Side-chain changes in an antibody Fv against a CXXC zinc-binding protein

The target was a CXXC motif containing zinc binding protein from Plagiorchiida: MRIGLQLKCDLTNLTDLLPSGQDFRWYVQVRCSNCGQESPDMVYICPGERVALKDSRGDASLTIRCKFCNRVSSVDLLSETQAAYTAEDSGQFKTIVVFECRGLELLKFSPRVGWTARGVTSDTLFSDVSLTDNNWCDYDDSGQCEVNIFNVESRFVKLT

The starting antibody Fv was: VH: QVQLQQSGGGSVKPGGSLKLSCSASGFTVSDYMMSWVRQTPEKRLEWVASMDTEGDSFYPDTVKGRFTISRDTVKNIVYLQMSSLRSEDTAMYYCVRDDGYLDYWGQGTTVTVSS VL: DVLLTQTPLSLPVSLGEQASISCRSSQSLVDVFGQNDLEWYLQKPGQSPKLLIYKVSNRASGVPDRFSGSGSGTDFTLKISRVEAEDLGIYYCFQSIGITDTFGGGTKLEIK

Modelled complex:
């Protein structure tokens, strides 16, 4: 089953909010679809970390075994679906990546660290953007303006 | 009562093939994860194959591409097809039921690979 | 792969004495659901291995209460409070946190 991760936030003088590189960690809370057990903490999926099990696409995967019902389940990140959150998206939900899920539900996303963004007028690259507090701000020296990310929200949407 | 009855072992030369069988009674093999675990002459235990309830198979790198686990849900039998056998594959092979832990073990089948 | 290191490799004891076996994991055995996926198996002479302890500290059916397991994360211990002749054999710890399962090297419990 394909699940879209949607992001919504308010961008000020920023565009192209993206996770940076192969070491970016997608922190999610999961639930076993068979028995309903939830992860008590966030787990993560990382493109730069190999998963040796049943991966035909070469994408990053999380494979787990539920010890309550003995089901083997997986989540595959579909890297070709990754999209930037742009200034035009500001204030609206946009699908930024798609996951292929087998036997797991995705409950919550925590954006944490490792984002990049670009100044709208200056093309200044902001690296190591942290969304741990669901907001971030800086100053764009080239653009002579404040840059902000506010009101970060996320949700999971089932796709057909 | 749950029982796992194994057969199909023997001696082969390097490069040879064998197919091990595990006949289950008291439960349906497709309702559990089924595994093969081998014990070397040095008494080390090694997991070598598993099949989950969905029929997906899993292997360690040491045997991947050479061993295949399969099942016949009508006859209630689990198989381990071994090919390209090496001397280090010499072991006692156990068929094992997994219900979150390895709760029932077969009697073991000896496989010897020598020239 | 997760490496399990058991100590000691051989444990001579007198009947009625306490025995203690250690298992150390190269990485945490806490799974995504918060369970420690560590088990102990006993193989008596001439027999198949049998489950002794699951989820660190839970005794399998029919296992006497002189057997106890403890630990968390990477360090685990099996204790036998009073060793009996029927307890002799090889003890293995086992992890199944992911898909690739591994056993410890074994500890042979034998009479002094």
């Amino acid at each position: 089953m394909r699940i879209g991760l949607q992001l919504k936030c308010d961008l000020t003088n920023l565009t192209d909010l993206l996770p940076s590189g192969q070491d970016f960690r997608w922190y999610v809370q999961v639930r076993c679809s068979n028995c309903g057990q939830e992860s008590p903490d966030m787990v993560y999926i990382c493109p730069g970390e190999r998963v040796a099990l049943k991966d035909s696409r070469g994408d990053a995967s999380l494979t787990i075994r539920c010890k309550f019902c003995n089901r083997v389940s997986s989540v595959d990140l579909l890297s070709e679906t990754q999209a930037a959150y742009t200034a035009e998206d500001s204030g609206q939900f946009k699908t930024i990546v798609v996951f292929e899920c087998r036997g797991l539900e995705l409950l919550k996303f925590s954006p944490r660290v490792g984002w990049t963004a670009r100044g709208v007028t200056s093309d200044t690259l902001f690296s190591d953007v942290s969304l741990t507090d669901n907001n971030w701000c800086d100053y764009d020296d080239s653009g002579q303006c404040e840059v902000n990310i506010f009101n970060v929200e996320s949700r999971f949407v089932k796709l057909t | 009562q749950v029982q796992l009855q194994q057969s199909g072992g023997g001696s082969v030369k390097p490069g040879g093939s064998l197919k091990l069988s595990c006949s289950a009674s008291g439960f349906t093999v497709s309702d559990y994860m089924m595994s093969w675990v081998r014990q070397t002459p040095e008494k080390r235990l090694e997991w070598v194959a598993s099949m989950d309830t969905e029929g997906d198979s899993f292997y360690p790198d040491t045997v991947k591409g050479r061993f295949t686990i399969s099942r016949d849900t009508v006859k209630n039998i689990v198989y381990l097809q071994m090919s390209s056998l090496r001397s280090e594959d010499t072991a006692m092979y156990y068929c094992v039921r997994d219900d979150g832990y390895l709760d029932y073990w077969g009697q073991g089948t000896t496989v010897t690979v020598s020239s | 792969d997760v490496l399990l290191t058991q100590t000691p490799l051989s444990l001579p004891v007198s009947l009625g004495e306490q025995a203690s076996i250690s298992c150390r994991s190269s990485q945490s055995l806490v799974d995504v659901f918060g369970q420690n996926d560590l088990e102990w198996y006993l193989q008596k002479p001439g027999q198949s291995p049998k489950l002794l302890i699951y989820k660190v500290s839970n005794r399998a059916s029919g296992v006497p209460d002189r057997f106890s397991g403890s630990g968390s994360g990477t360090d685990f211990t099996l204790k036998i409070s009073r060793v009996e002749a029927e307890d002799l054999g090889i003890y293995y710890c086992f992890q199944s946190i992911g898909i690739t399962d591994t056993f410890g090297g074994g500890t042979k419990l034998e009479i002094k």

The site centered on the target stretch from L62 to V72, with neighbors including V30, C32, Q37, E38 and V43. It offered positive charges at R65, K67 and R71, a polar N70, and nonpolar side chains such as I64, F68 and V72. Target residues carry no prefix, while H: and L: mark the antibody's heavy and light chains, each numbered sequentially.

All structures and binding effects came from computational prediction, not measurement. Each trial was made on the best design so far, called the reference, which stayed in place unless a variant improved on it.

The first trial was L:F33→T/L:S96→W. In CDR-L1, L:F33 lay against C32, Q37, E38, I64, C66 and F68, while L:S96 in CDR-L3 hydrogen-bonded to K67. The binder bearing both changes was predicted to fall far below the reference. It could not be placed reliably on the target. Removing a well-surrounded ring and crowding a small polar position were both plausible causes.

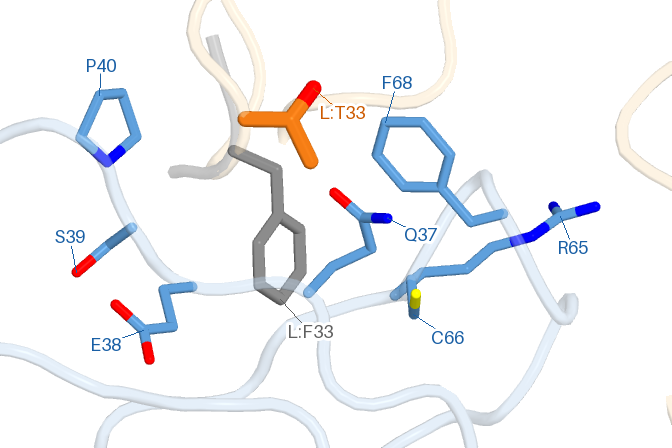
L:F33→T near Q37, E38, C66 and F68, overlaid on the starting pose, with the old side chain gray, the new one orange and target residues blue. Only one of the repeated predictions is pictured each time, with dashes for its possible hydrogen bonds; some don't hold up in repeat predictions, and the text doesn't count them.

H:E54→K/H:D98→L replaced two acids, in CDR-H2 and CDR-H3, that formed salt bridges with R71 and R65 respectively. Taken together, the changes appeared to disfavor binding strongly in the model. The lysine put a positive charge beside R71, and the leucine touched R65 without balancing its charge. Losing both ion pairs probably hurt, though their shares could not be separated.

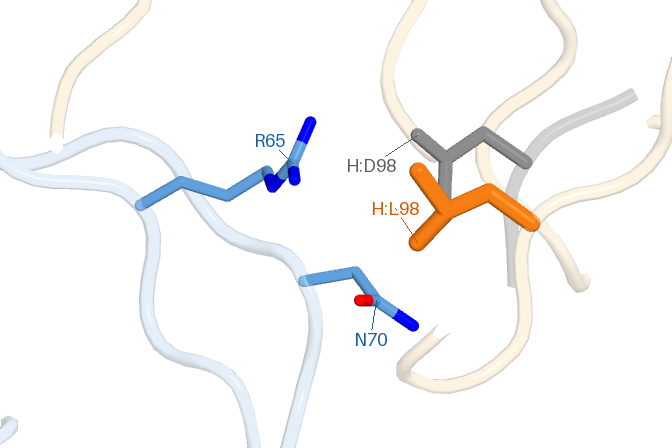
H:D98→L with R65 and N70.

H:T53→L altered a CDR-H2 residue that only grazed R71. In the computational screen, it was predicted to strengthen binding, and it entered the reference. The leucine brushed C69, N70 and R71, and neighboring H:E54 gained a salt bridge to R102. The larger side chain may have filled space at the edge of the site and settled the loop.

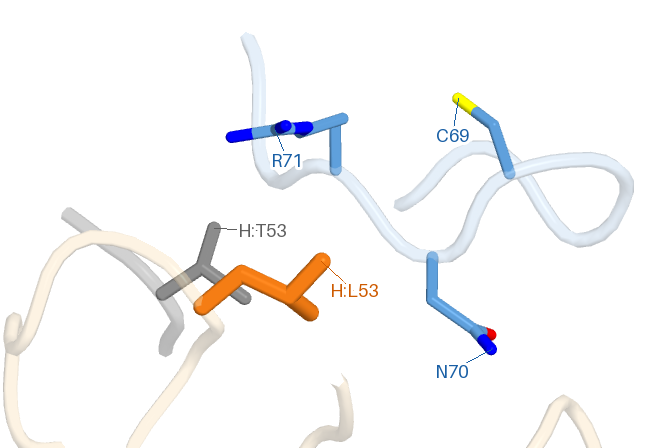
H:T53→L with C69, N70 and R71.

L:G98→Y added a ring in CDR-L3, where glycine had faint contact with target L53 and R65. This binder underperformed the reference in the prediction. The tyrosine found no lasting partner, and the bonds around K67 rearranged, with L:S96 losing its backbone hydrogen bond. So large a group may have disturbed the loop while giving nothing back.

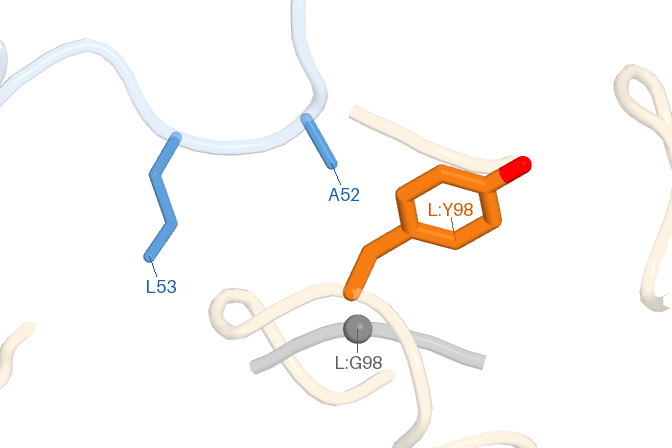
L:G98→Y with target A52 and L53.

L:D37→L removed an acid in CDR-L1 that rested against K67. On its own, it appeared roughly neutral for predicted binding. Leucine kept the contact, although the H:E54 bridge to R102 and the L:S96 backbone bond were lost. Lysine has a long hydrocarbon stem, which may have made a nonpolar neighbor acceptable.

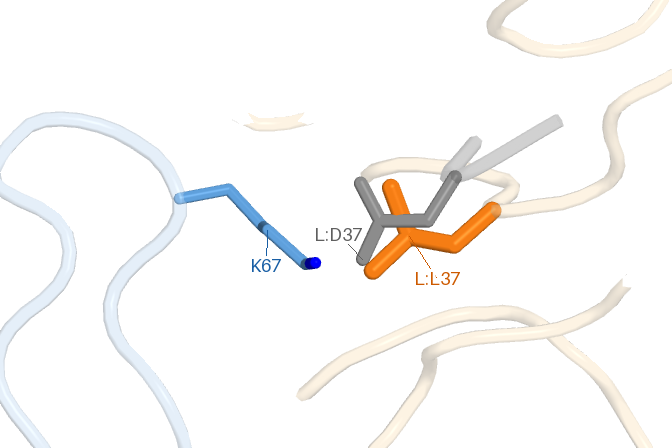
L:D37→L with K67.

H:M33→K/L:T100→R changed a CDR-H1 methionine lying against R65 and a CDR-L3 threonine just reaching K54. The pair was predicted to weaken binding greatly. The new lysine touched R65 and N70, while the arginine made no steady contact. Repulsion from R65 was a likely contributor, but neither change was tested alone.

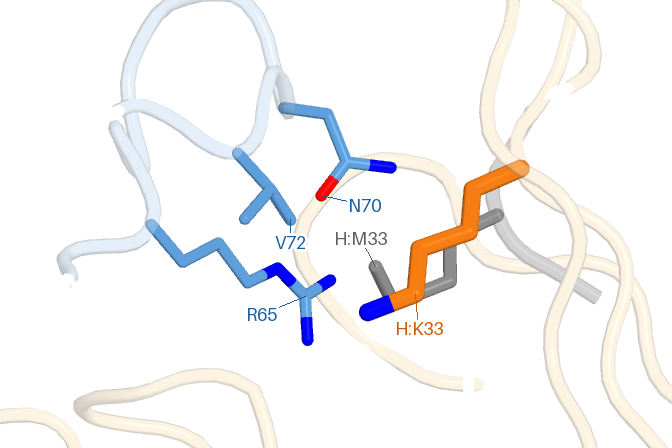
H:M33→K with R65, N70 and V72.

H:D98→T/L:Q27→M altered the salt-bridge partner of R65 and a CDR-L1 residue with no regular target contact. The resulting binder was computed to do worse than the reference. Threonine only skimmed R65 and N70, and methionine stayed clear of the target. L:D101 picked up a bridge to R65, apparently without making up the loss. Both variants lacking H:D98 had now declined, suggesting that this acid mattered.

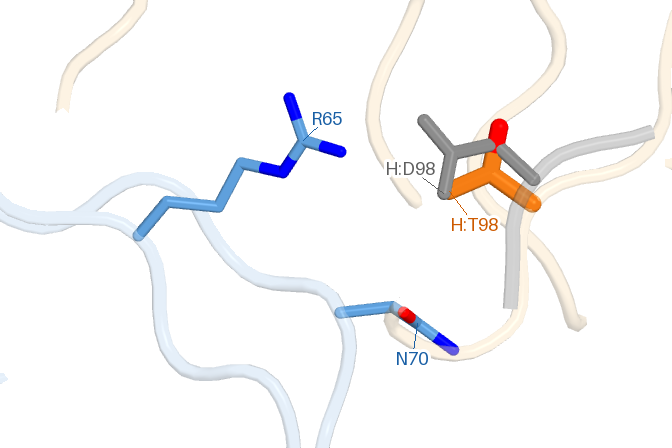
H:D98→T with R65 and N70.

L:D31→L/L:I99→F changed a CDR-L1 acid at the fringe of K67 and a CDR-L3 isoleucine seated against D55, T63 and V72. Together they appeared highly unfavorable for modelled binding. No dependable pose emerged, so the cause remained uncertain. The ring may have been too bulky, or the aspartate may have supported its loop.

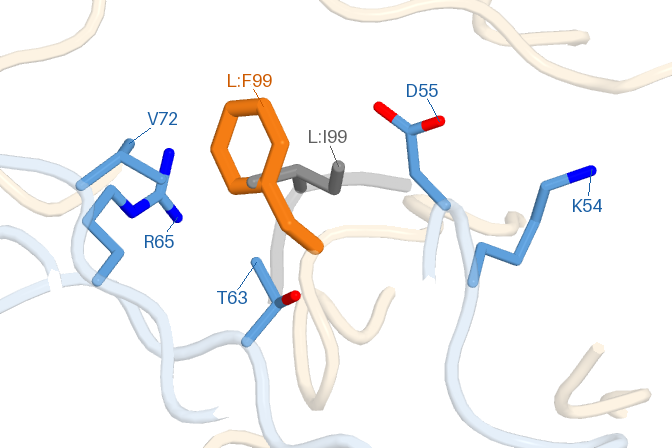
L:I99→F with K54, D55, T63, R65 and V72.

H:F58→Y/L:I99→L revisited that isoleucine along with a CDR-H2 phenylalanine that also touched V72. The screen predicted stronger binding, and both changes were carried forward. Tyrosine stayed against V72, and leucine kept T63 and V72 but not D55. These conservative swaps may have refined the fit, though the contacts did not show why or which one helped.

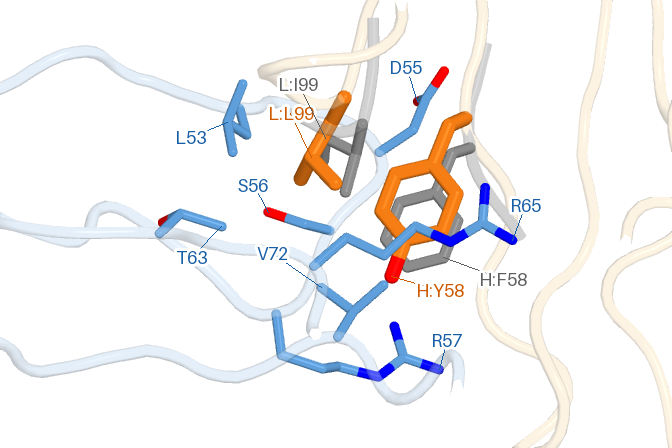
L:I99→L/H:F58→Y with target D55, T63, R65 and V72.

H:M33→W replaced the methionine beside R65. The binder bearing it was predicted to outperform the reference and took its place. Tryptophan covered both R65 and V72 and hydrogen-bonded to the backbone of N70, while H:Y58 lost contact with V72 and H:D56 lost its bridge to R102. An indole offers a flat face for arginine and an NH for a carbonyl, which probably suited this spot as the positively charged lysine had not.

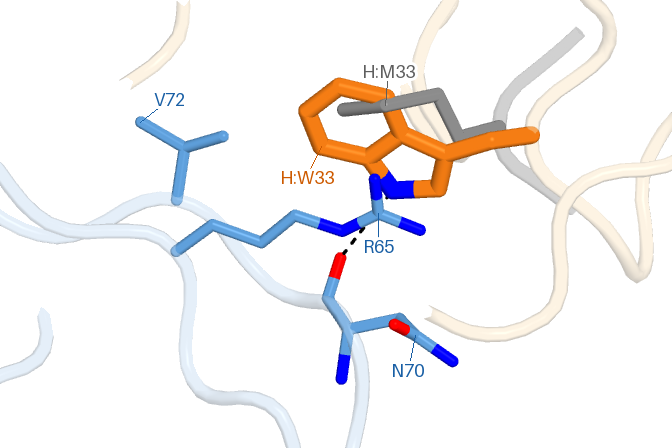
H:M33→W with R65, N70 and V72.

L:S96→L changed the serine that hydrogen-bonded to K67 through both backbone and side chain. Taken alone, it appeared to disfavor binding in the model. Leucine kept the backbone bond and leaned on K67, but the hydroxyl's bond was gone, as was a salt bridge that L:D37 had by then formed with K67. A small polar residue seemed to fit best, consistent with the earlier tryptophan variant.

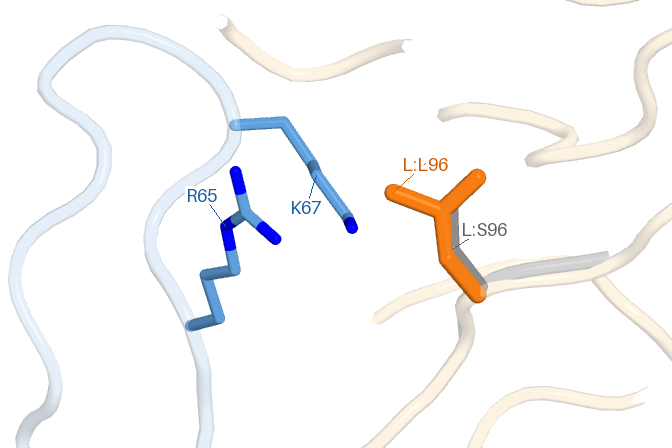
L:S96→L with R65 and K67.

L:V32→P altered a CDR-L1 valine nestled against V43, L62 and I64. It was predicted to weaken binding. Proline no longer reached L62, and adjacent L:F33 gained V30 while losing F68. The rigid residue may have shifted the loop tip on this hydrophobic patch.

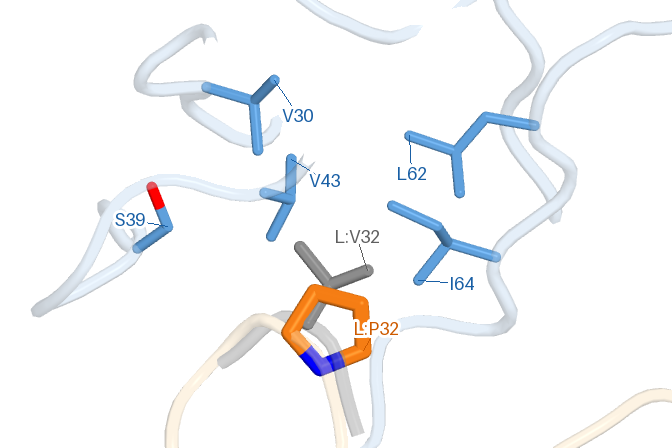
L:V32→P with V30, V43, L62 and I64.

L:F33→I/L:D37→E changed the broadly engaged phenylalanine and the acid paired with K67. This binder's predicted performance was far below the reference. Glutamate preserved the salt bridge, whereas isoleucine retained only F68 from the ring's surroundings. That pointed to the missing ring as the likelier cause, in line with the first trial.

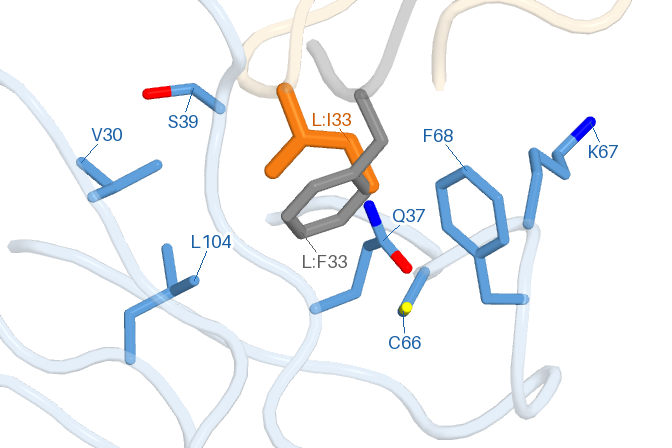
L:F33→I with Q37, C66, K67 and F68.

L:K55→W replaced a CDR-L2 lysine in marginal contact with K67. By itself, it appeared to make little difference to computed binding. Tryptophan settled against K67, but L:F33 lost F68, so gain and loss may have cancelled.

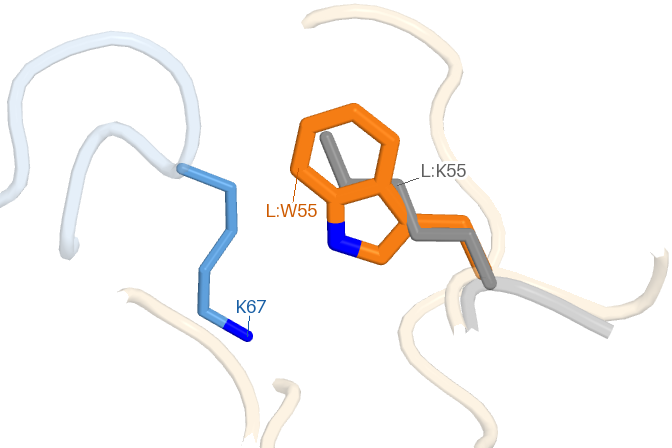
L:K55→W with K67.

L:G98→T changed a glycine that now had no consistent target contact. It was predicted to leave binding about unchanged. Threonine also stayed off the target, suggesting that the position had room for a modest side chain, unlike tyrosine, but offered it no partner.

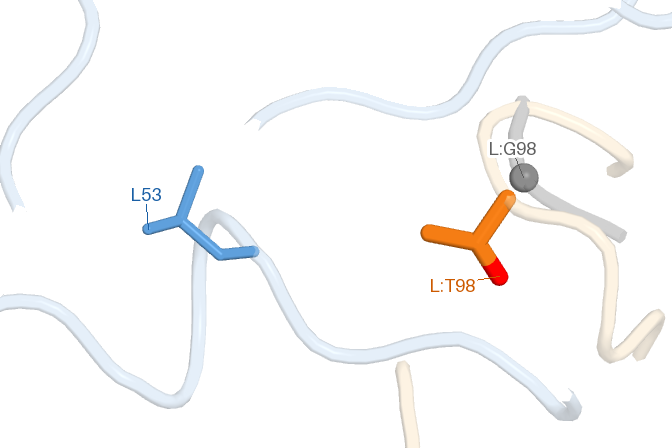
L:G98→T with target L53.

H:G100→D altered a CDR-H3 glycine whose backbone hydrogen-bonded to N70. The variant was expected to underperform the reference. Aspartate formed a salt bridge with K67, but the bond to N70 disappeared and L:D37 lost its own bridge. The new acid seemed merely to take over an already paired charge, at the cost of a backbone bond.

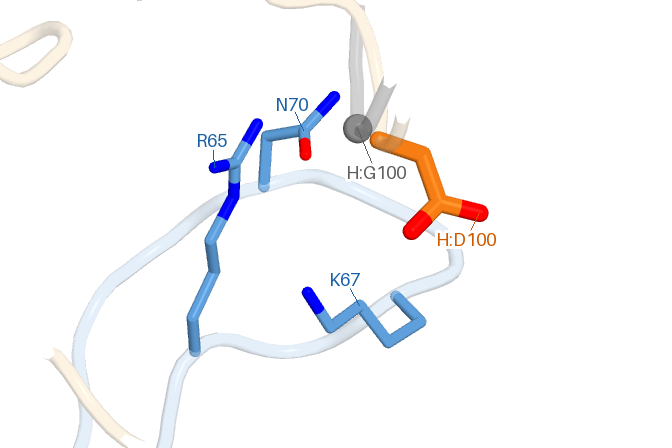
H:G100→D with R65, K67 and N70.

L:V32→L enlarged the valine touching V43, L62 and I64. Taken on its own, it appeared unfavorable for predicted binding. Leucine kept those neighbors and added V30, as did L:F33, so the contacts did not explain the decline. Together with the proline result, this suggested that valine's particular shape mattered.

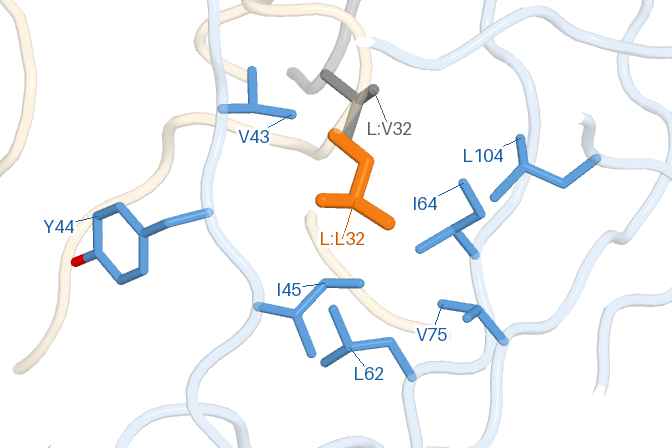
L:V32→L with V43, L62 and I64.

The best design overall carried H:M33→W/H:T53→L/H:F58→Y/L:I99→L. It was predicted to bind far better than the starting Fv, with a confidently modelled interface.

Its sequence was: VH: QVQLQQSGGGSVKPGGSLKLSCSASGFTVSDYWMSWVRQTPEKRLEWVASMDLEGDSYYPDTVKGRFTISRDTVKNIVYLQMSSLRSEDTAMYYCVRDDGYLDYWGQGTTVTVSS VL: DVLLTQTPLSLPVSLGEQASISCRSSQSLVDVFGQNDLEWYLQKPGQSPKLLIYKVSNRASGVPDRFSGSGSGTDFTLKISRVEAEDLGIYYCFQSIGLTDTFGGGTKLEIK

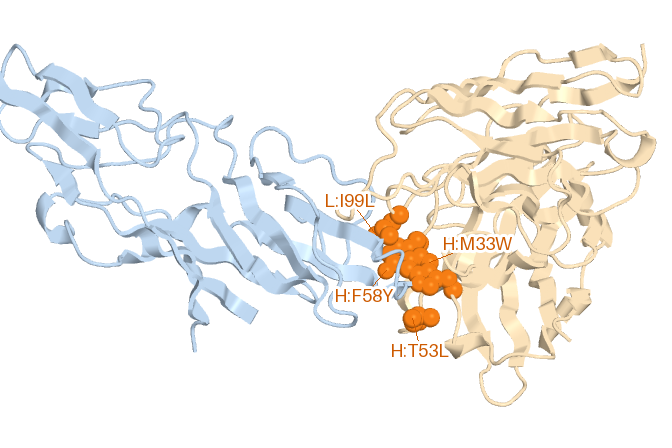
The final complex, with the target pale blue, the binder pale orange and the side chains that differ from the start as orange spheres.

For this target, the predictions favored hydrophobic anchors of the right shape combined with partners for its basic residues. On the light chain, that meant valine at L:32 against V43, L62 and I64, an aromatic ring at L:33 reaching from Q37 to F68, and a small hydrogen-bonding residue at L:96 for K67, with L:37 more tolerant. On the heavy chain, they favored tryptophan at H:33 across R65 and V72, leucine at H:53 beside N70, and glycine at H:100 bonding to N70 through its backbone. Changes made in pairs also supported acids at H:54 and H:98, facing R71 and R65, and leucine at L:99 against V72 together with tyrosine at H:58.

The predictions argued against placing positive charges beside the arginines, shrinking L:F33, adding bulk at L:32 or L:96 or a ring at L:98, and introducing an acid that competed for K67. Extra contacts alone did not reliably improve predicted binding, especially when they displaced existing ones.